# Minibinder mutants against a Rhodothermus marinus DNA polymerase beta domain protein

The target is the DNA polymerase beta domain protein region from Rhodothermus marinus.

Target sequence: MSRLQRRVEIIQQLHRLLPELQEKFGVERLALYGSFARDQASEASDVDLIVHLNRPLGLDFIRLIDFLEAHLGRPVDLATYETLQRNLQQPHTARIAQRILRSLQYVSASQGH

Starting binder sequence: SRRRFLRRAFRFLRELIERLAEEGIKRAAEPFRGQASALEDELEAAEDEEELDRIEERIESIVQYIEALLAA

A model of the two together, with the target as the first chain:
Amino acid sequence: MSRLQRRVEIIQQLHRLLPELQEKFGVERLALYGSFARDQASEASDVDLIVHLNRPLGLDFIRLIDFLEAHLGRPVDLATYETLQRNLQQPHTARIAQRILRSLQYVSASQGH
Amino acid sequence: SRRRFLRRAFRFLRELIERLAEEGIKRAAEPFRGQASALEDELEAAEDEEELDRIEERIESIVQYIEALLAA
């Protein structure tokens, strides 16, 4: 699968995955950021995602990344919303974290039907 | 691959260790930094799946323990 996806296609794919993400991994909310969120991705771009989890996942966090990469057909950079909030409080990462926070494009907060 | 998964798991573990330090549980974080470094050395030297299994089990135990501390 080498066709470059657009923002709307990535969001539609993520929306279709939300029920399984919630059931298997406790994903409450999911947001896109970075080049895909700006609809400026290239063939080299990772899919940048922020996730809200209802519980700690332990190493299942890595399995969640693998699941997303398999379904999206490209590398995924996944961070939790808790990590984003922590980075806002750190002098070295606060500016970057603020930029990410302002750019979040949420997939539906509730399960789509 | 198994080694790619474990490298990602170490990155995740180190993020949790730094979170402990930031939340004022600094003394608890120092021993985990040492343990993480030793386990990464073991990963680099590992030659078979049983060694990788033991490394994964130890990472998971540390991750679960730190997550419990952060949740308290």

All structures and outcomes described here come from computational prediction, and none has been tested experimentally.

## The binder helices around target Gly58 and Leu59

The first mutant combines Glu23 to Arg, Val63 to Ile and Glu67 to Lys, and is expected to reduce affinity relative to the starting design, which remains the parent sequence. In the parent, Glu23 forms a salt bridge with target Arg86, Val63 rests against target Gly58, and Glu67 hydrogen bonds to the Gly58 backbone. The mutant cannot be placed reliably on the target. Both charge reversals remove a plausible polar partner, but their effects cannot be separated from that of the larger Ile63.

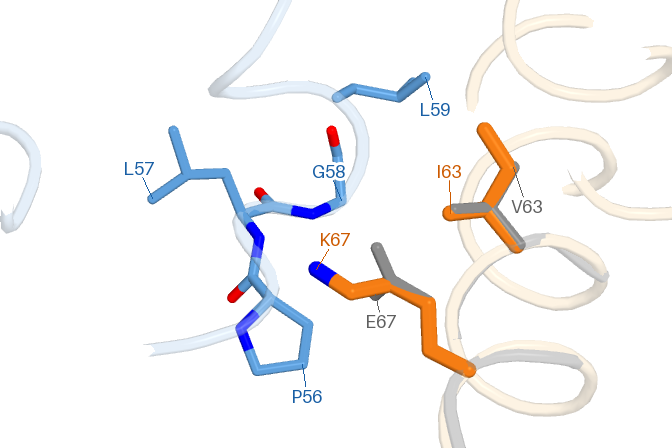
Val63 to Ile and Glu67 to Lys, overlaid on the parent pose near target Pro56 to Leu59, with old side chains in gray, new ones in orange and target residues in blue. Here and below, any dashes link polar atoms that lie close in one sampled model; some don't hold up in repeat predictions, and the text doesn't count them.

With Phe5 to Leu, Ala9 to Trp and Val63 to Leu, the modelled interface deteriorates sharply. Parent Phe5 lies across target Leu59, Ile62 and Arg63, while Ala9 meets target Leu59 and Val63 meets target Gly58. No dependable binding mode emerges for the mutant. Tryptophan may be too large for the space an alanine fills, and leucine offers less surface than phenylalanine.

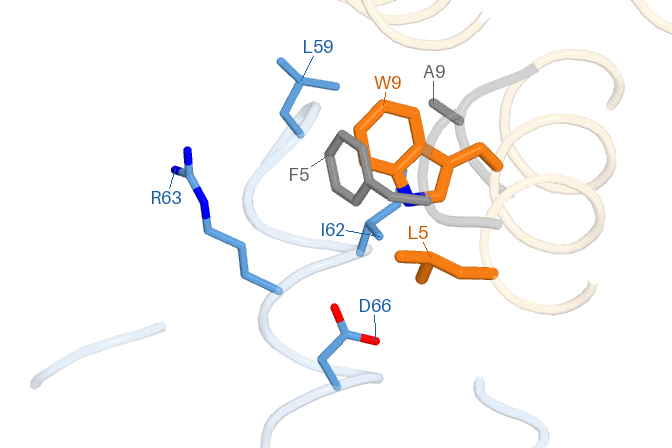
Phe5 to Leu and Ala9 to Trp, with target Leu59, Ile62, Arg63 and Asp66.

Glu23 to Lys with Glu60 to Thr leaves predicted affinity essentially unchanged, and the parent sequence is retained. Lys23 gives up the salt bridge to target Arg86, and Thr60 only grazes target Leu59, against which Glu60 packs. The salt bridge therefore appears dispensable, perhaps because water competes well for such charged groups.

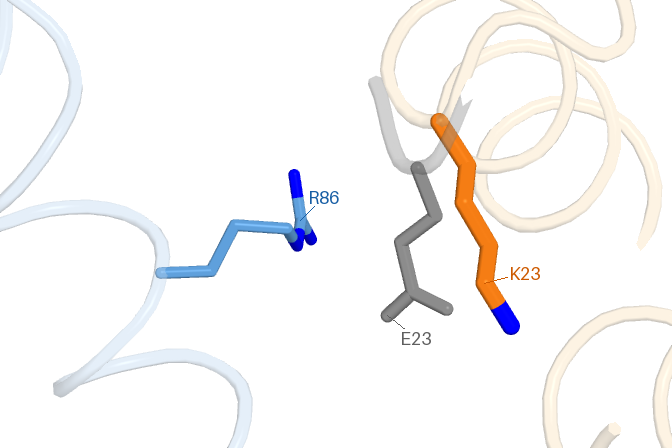
Glu23 to Lys, with target Arg86.

## Helix 1 near target Thr83 and Leu59

The single mutation Glu15 to Phe is expected to enhance affinity greatly. Glu15 has no persistent contact with the target, whereas the phenyl ring packs against target Thr83. Elsewhere, binder Arg19 gains a hydrogen bond to target Asn87, and the backbone of binder Leu70 gains one to target Arg86. The ring probably extends the buried surface and helps seat this end of the binder. This mutant becomes the parent sequence.

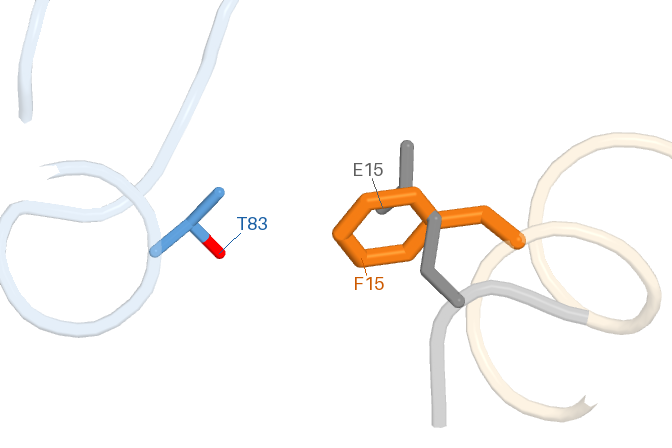
Glu15 to Phe, with target Thr83.

For Ala9 to Gly, Glu22 to Asn and Ile59 to Leu together, the predicted effect is negative, and the mutant is set aside. Gly9 only brushes target Leu59 and Ile62, and Asn22 loses a marginal contact with target Gln90. Binder Leu59 packs on target Leu59, as the isoleucine does. Binder Leu70 now lies against target Arg86, but the Glu23 salt bridge and the packing of Glu67 on target Pro56 disappear. Glycine is a reasonable suspect, since it removes a packing methyl group and tends to destabilize helices.

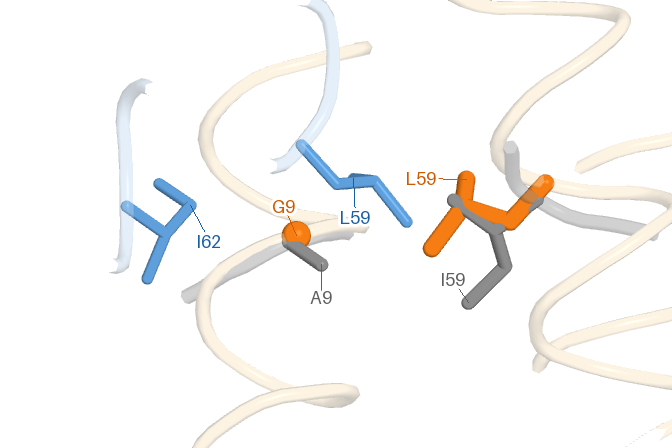
Ala9 to Gly and Ile59 to Leu, with target Leu59 and Ile62.

Combining Ala9 to Gly, Phe15 to Glu and Glu67 to Gln is expected to reduce affinity substantially. Gln67 preserves both the packing on target Pro56 and the hydrogen bond to the target Gly58 backbone. Gly9 again makes only faint contact, and Glu15 does not engage target Thr83. Loss of the ring likely accounts for much of the decline, given its effect in isolation.

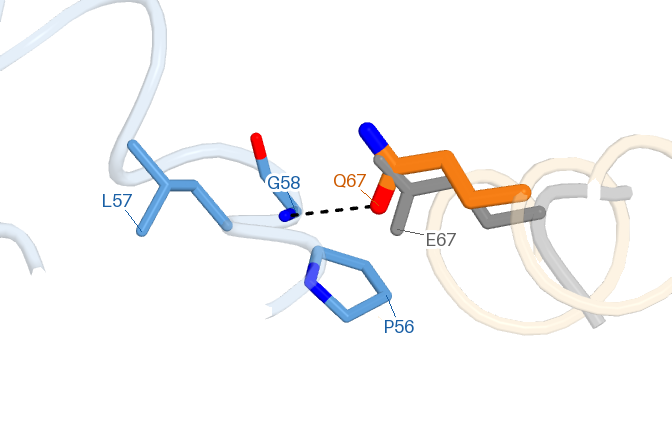
Glu67 to Gln, with target Pro56, Leu57 and Gly58.

## Helix 3 and the target loop

The modelled interface deteriorates when Gln64 to Phe is introduced alone, so the parent sequence keeps its glutamine. Gln64 has no stable target contact, while Phe64 packs against target Leu57 and Gly58. This added packing does not explain the decline.

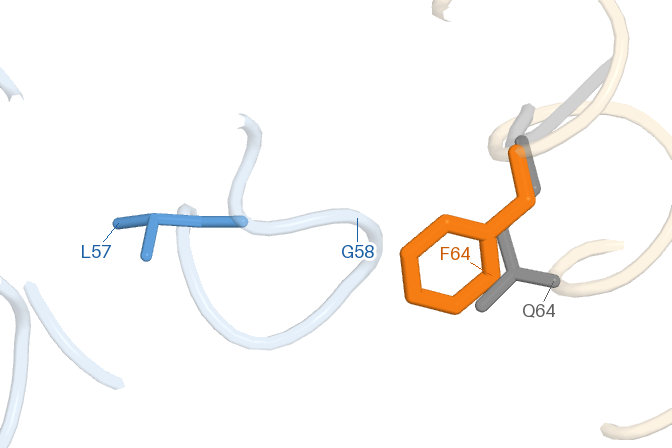
Gln64 to Phe, with target Leu57 and Gly58.

Glu60 to Arg, Val63 to Ala and Glu67 to Lys have a strongly negative predicted effect. All three parent residues engage the target loop or the start of the following helix: Glu60 packs on Leu59 and hydrogen bonds to its backbone, Val63 covers Gly58, and Glu67 contacts Pro56 and the Gly58 backbone. The mutant's position on the target is uncertain. Backbone NH groups at the start of a helix generally favor hydrogen bond acceptors, a role that arginine and lysine side chains cannot fill.

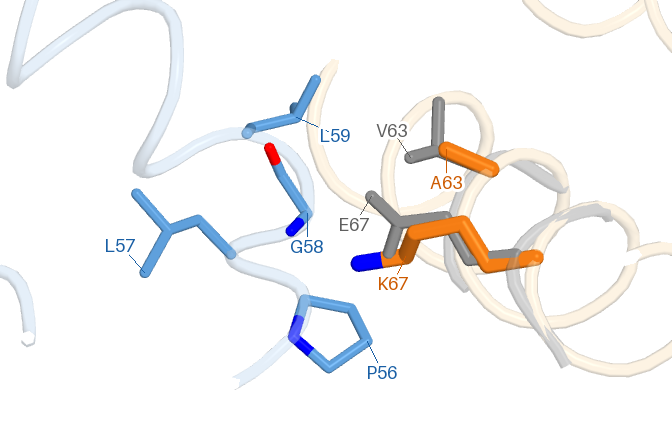
Glu67 to Lys and Val63 to Ala, overlaid on the parent pose near target Pro56 to Leu59.

## The charged edges of the interface

A mutant carrying Arg8 to Phe, Glu67 to Lys and Leu70 to Met is expected to reduce affinity markedly. Parent Arg8 packs on target Ile62 and forms salt bridges with target Asp66 and Glu69, which phenylalanine cannot reproduce. The parent's Leu70 hydrogen bonds to target Arg86 through its backbone. The mutant has no reliable docked structure, as with both earlier mutants containing Lys67, although that mutation is never tested alone.

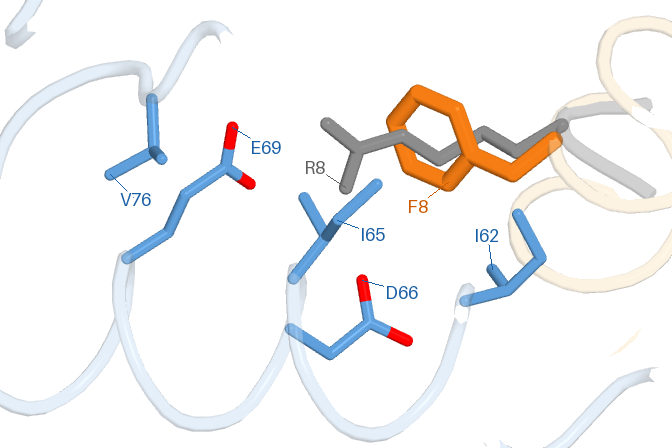
Arg8 to Phe, overlaid on the parent pose near target Ile62, Ile65, Asp66, Glu69 and Val76.

With Arg4 to Phe, Arg19 to Gln and Glu22 to Asn, the modelled interface improves. Arg19 hydrogen bonds to target Asn87 but lies against the similarly charged target Arg86, whereas neutral Gln19 hydrogen bonds to Arg86. Neither Phe4 nor Asn22 makes a lasting target contact. Binder Leu70 exchanges its backbone hydrogen bond to Arg86 for packing, and salt bridges are lost from Arg4 and Arg8 to target Glu69 and from Glu23 to Arg86. Relief of charge repulsion may outweigh these losses, though no mutation is isolated. All three enter the parent sequence.

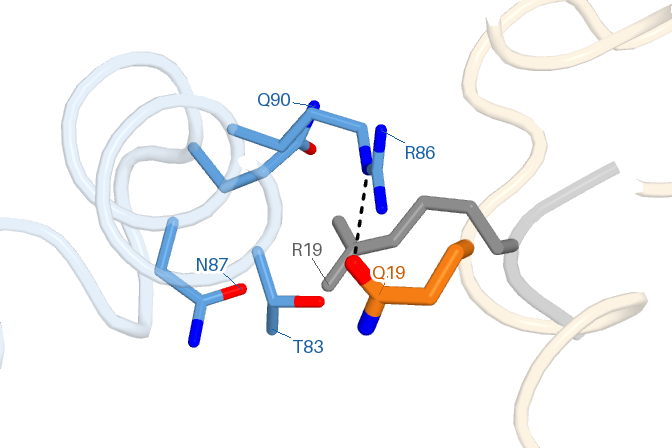
Arg19 to Gln, with target Thr83, Arg86, Asn87 and Gln90.

## Small side chains at the center

Ala9 to Val, on its own, has a large negative predicted effect. Valine reaches target Ile62 as well as Leu59, and binder Arg8 regains its salt bridge to target Glu69, but binder Glu67 no longer packs on target Pro56. The branched side chain may push the binder out of its close fit, and valine also suits a helix less well than alanine.

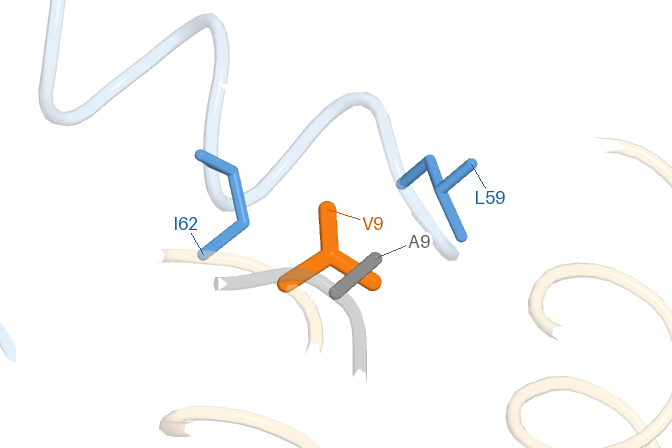
Ala9 to Val, with target Leu59 and Ile62.

The modelled interface also deteriorates considerably with Ala9 to Gly, Val63 to Ala and Glu67 to Gln. Gly9 scarcely reaches the target, and Ala63 keeps contact with target Gly58 but loses target Leu59. Gln67 adds a hydrogen bond to the target Leu57 backbone, Glu60 recovers one to the Leu59 backbone, and Glu23 pairs with target Arg86 again. These polar gains apparently fail to compensate for thinner packing around target Leu59.

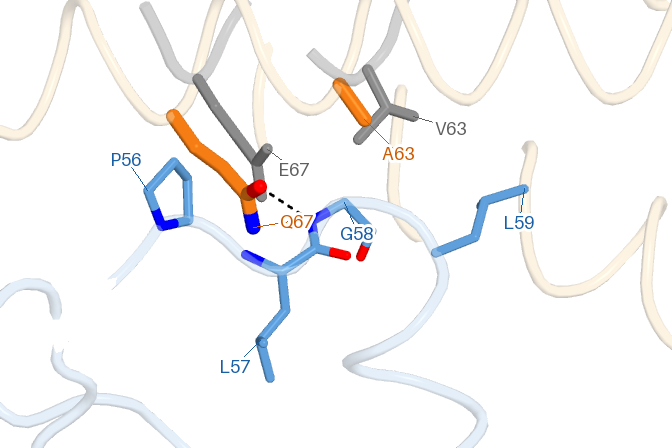
Glu67 to Gln and Val63 to Ala, with target Pro56, Leu57, Gly58 and Leu59.

## Helix 2 and the loop-facing side of helix 3

Arg27 to Ala is neutral for predicted affinity and is not carried forward. Neither side chain at this helix 2 position engages the target. Binder Arg8 pairs with target Glu69 and binder Asn22 contacts target Gln90, without evident benefit.

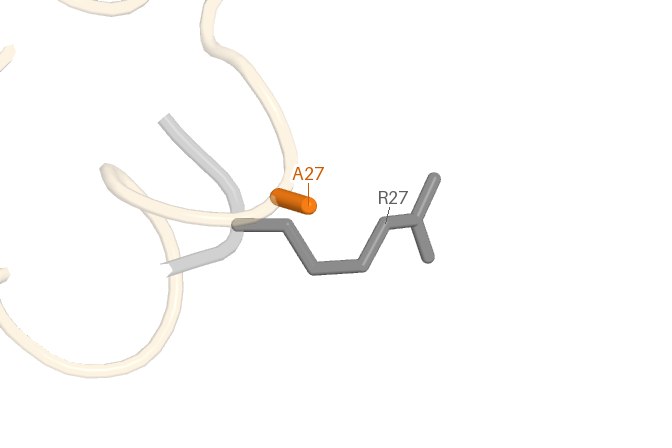
Arg27 to Ala, with no target residue close enough to be drawn.

Glu60 to Asn together with Gln64 to Phe is expected to enhance affinity. Asn60 retains packing on target Leu59 and adds a hydrogen bond to its backbone, which Glu60 lacks in this parent. Phe64 replaces a noncontacting glutamine and spreads over target Pro56, Leu57 and Gly58. In the earlier single mutant, the ring does not pack on Pro56 and the predicted effect is negative. The shorter Asn60 may let it settle differently, but the intervening changes to the parent could also matter. Both mutations join the parent sequence.

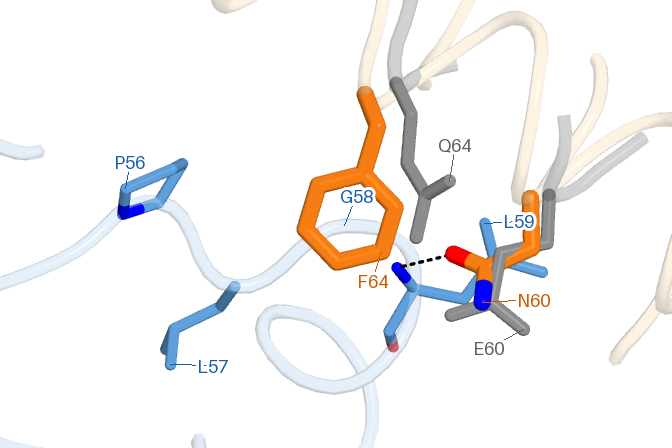
Glu60 to Asn and Gln64 to Phe, with target Pro56, Leu57, Gly58 and Leu59.

Glu44 to Asp makes no appreciable difference to predicted affinity and is not adopted. Neither acidic residue has a steady target contact. Binder Phe15 loses its packing on target Thr83 in this model, a change with no obvious link to the mutation.

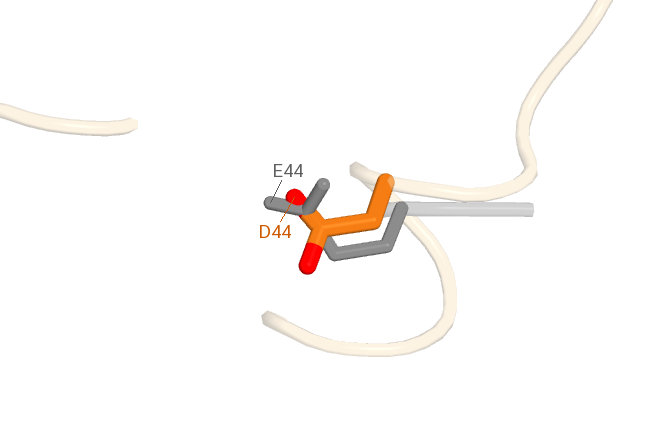
Glu44 to Asp, with no target residue close enough to be drawn.

## Residues around target Arg86 and Leu59

The predicted effect of Phe4 to Arg, Ala9 to Gly and Gln19 to Glu is negative. Gln19 only lightly touches target Thr83, Arg86 and Asn87 in the current parent, while Glu19 forms a salt bridge with Arg86. Arg4, like Phe4, makes no steady contact, and binder Ile59 gains packing on target Leu59. Gly9 again loosens contact at its own position, and may offset any benefit from the new charge pair.

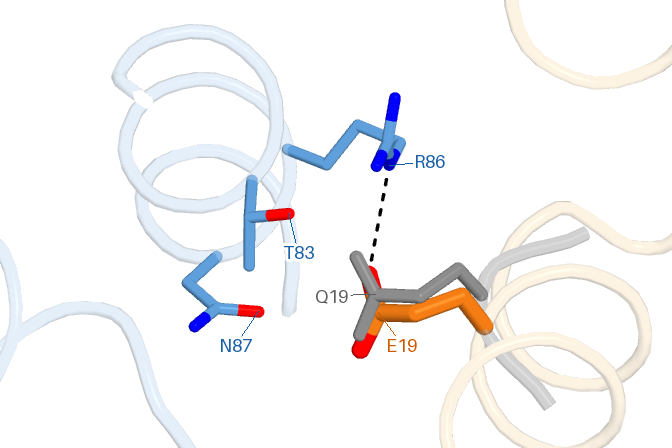
Gln19 to Glu, with target Thr83, Arg86 and Asn87.

With Phe10 to Leu and Ile59 to Leu, the modelled interface is about as good as before, so the parent sequence stands. Position 10 has no steady target contact in either form. Binder Leu59 packs on target Leu59 more closely than the isoleucine, while Asn22 and Glu23 gain contacts with target Gln90 and Arg86, respectively. This tolerance suggests that Leu59 is not the main liability in the earlier mutant that also carries Gly9.

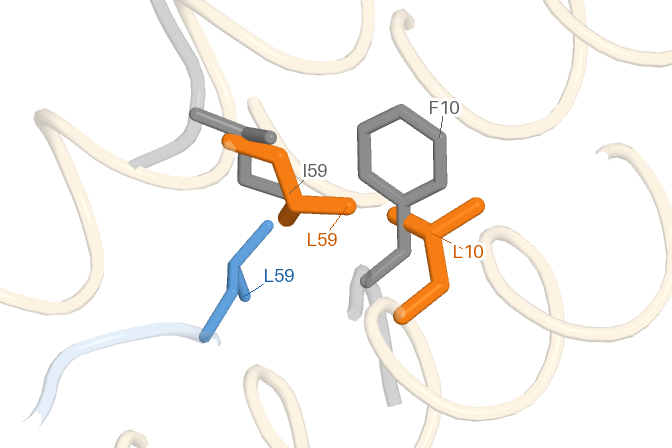
Ile59 to Leu and Phe10 to Leu, with target Leu59.

## The final interface

The best design carries Arg4 to Phe, Glu15 to Phe, Arg19 to Gln, Glu22 to Asn, Glu60 to Asn and Gln64 to Phe. Its predicted affinity is greatly enhanced over the starting design, and its interface is modelled with confidence.

Final binder sequence: SRRFFLRRAFRFLRFLIEQLANEGIKRAAEPFRGQASALEDELEAAEDEEELDRIEERINSIVFYIEALLAA

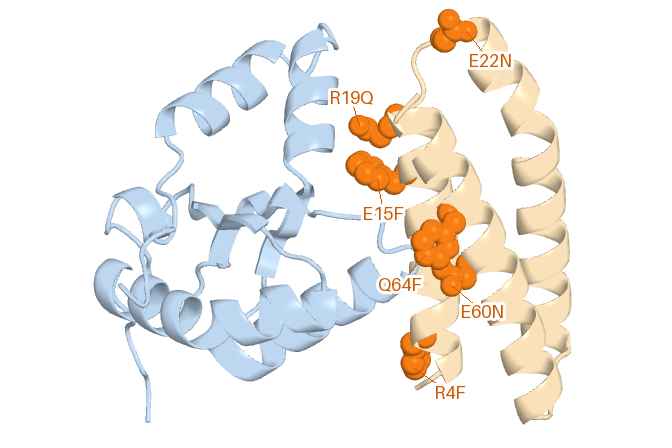
The final complex, with the target in pale blue, the binder in pale orange and side chains that differ from the start as orange spheres.

The predictions favor close nonpolar packing along the target helix that bears Leu59, Phe61 and Ile62, supplied by binder Phe5, Ala9 and Phe12, with Val63 over target Gly58 and Leu59. Position 9 appears to need alanine: valine is strongly unfavorable, and every mutant with glycine or tryptophan fares worse. Phenylalanine at position 15, against target Thr83, gives the clearest individual gain.

Around target Pro56 to Leu59, the models favor hydrogen bond acceptors facing the backbone, as with Asn60 and Glu67, while Phe64 is favorable only in the design that also has Asn60. Binder Arg8 and Glu56 complement target Asp66 and Arg63. Near target Arg86, the favored design has neutral Gln19 and packing from Leu70, and the Glu23 salt bridge seems optional. The predictions argue against changing the size of residue 9, against combinations containing Lys67, and against assuming that an added contact alone makes a better design.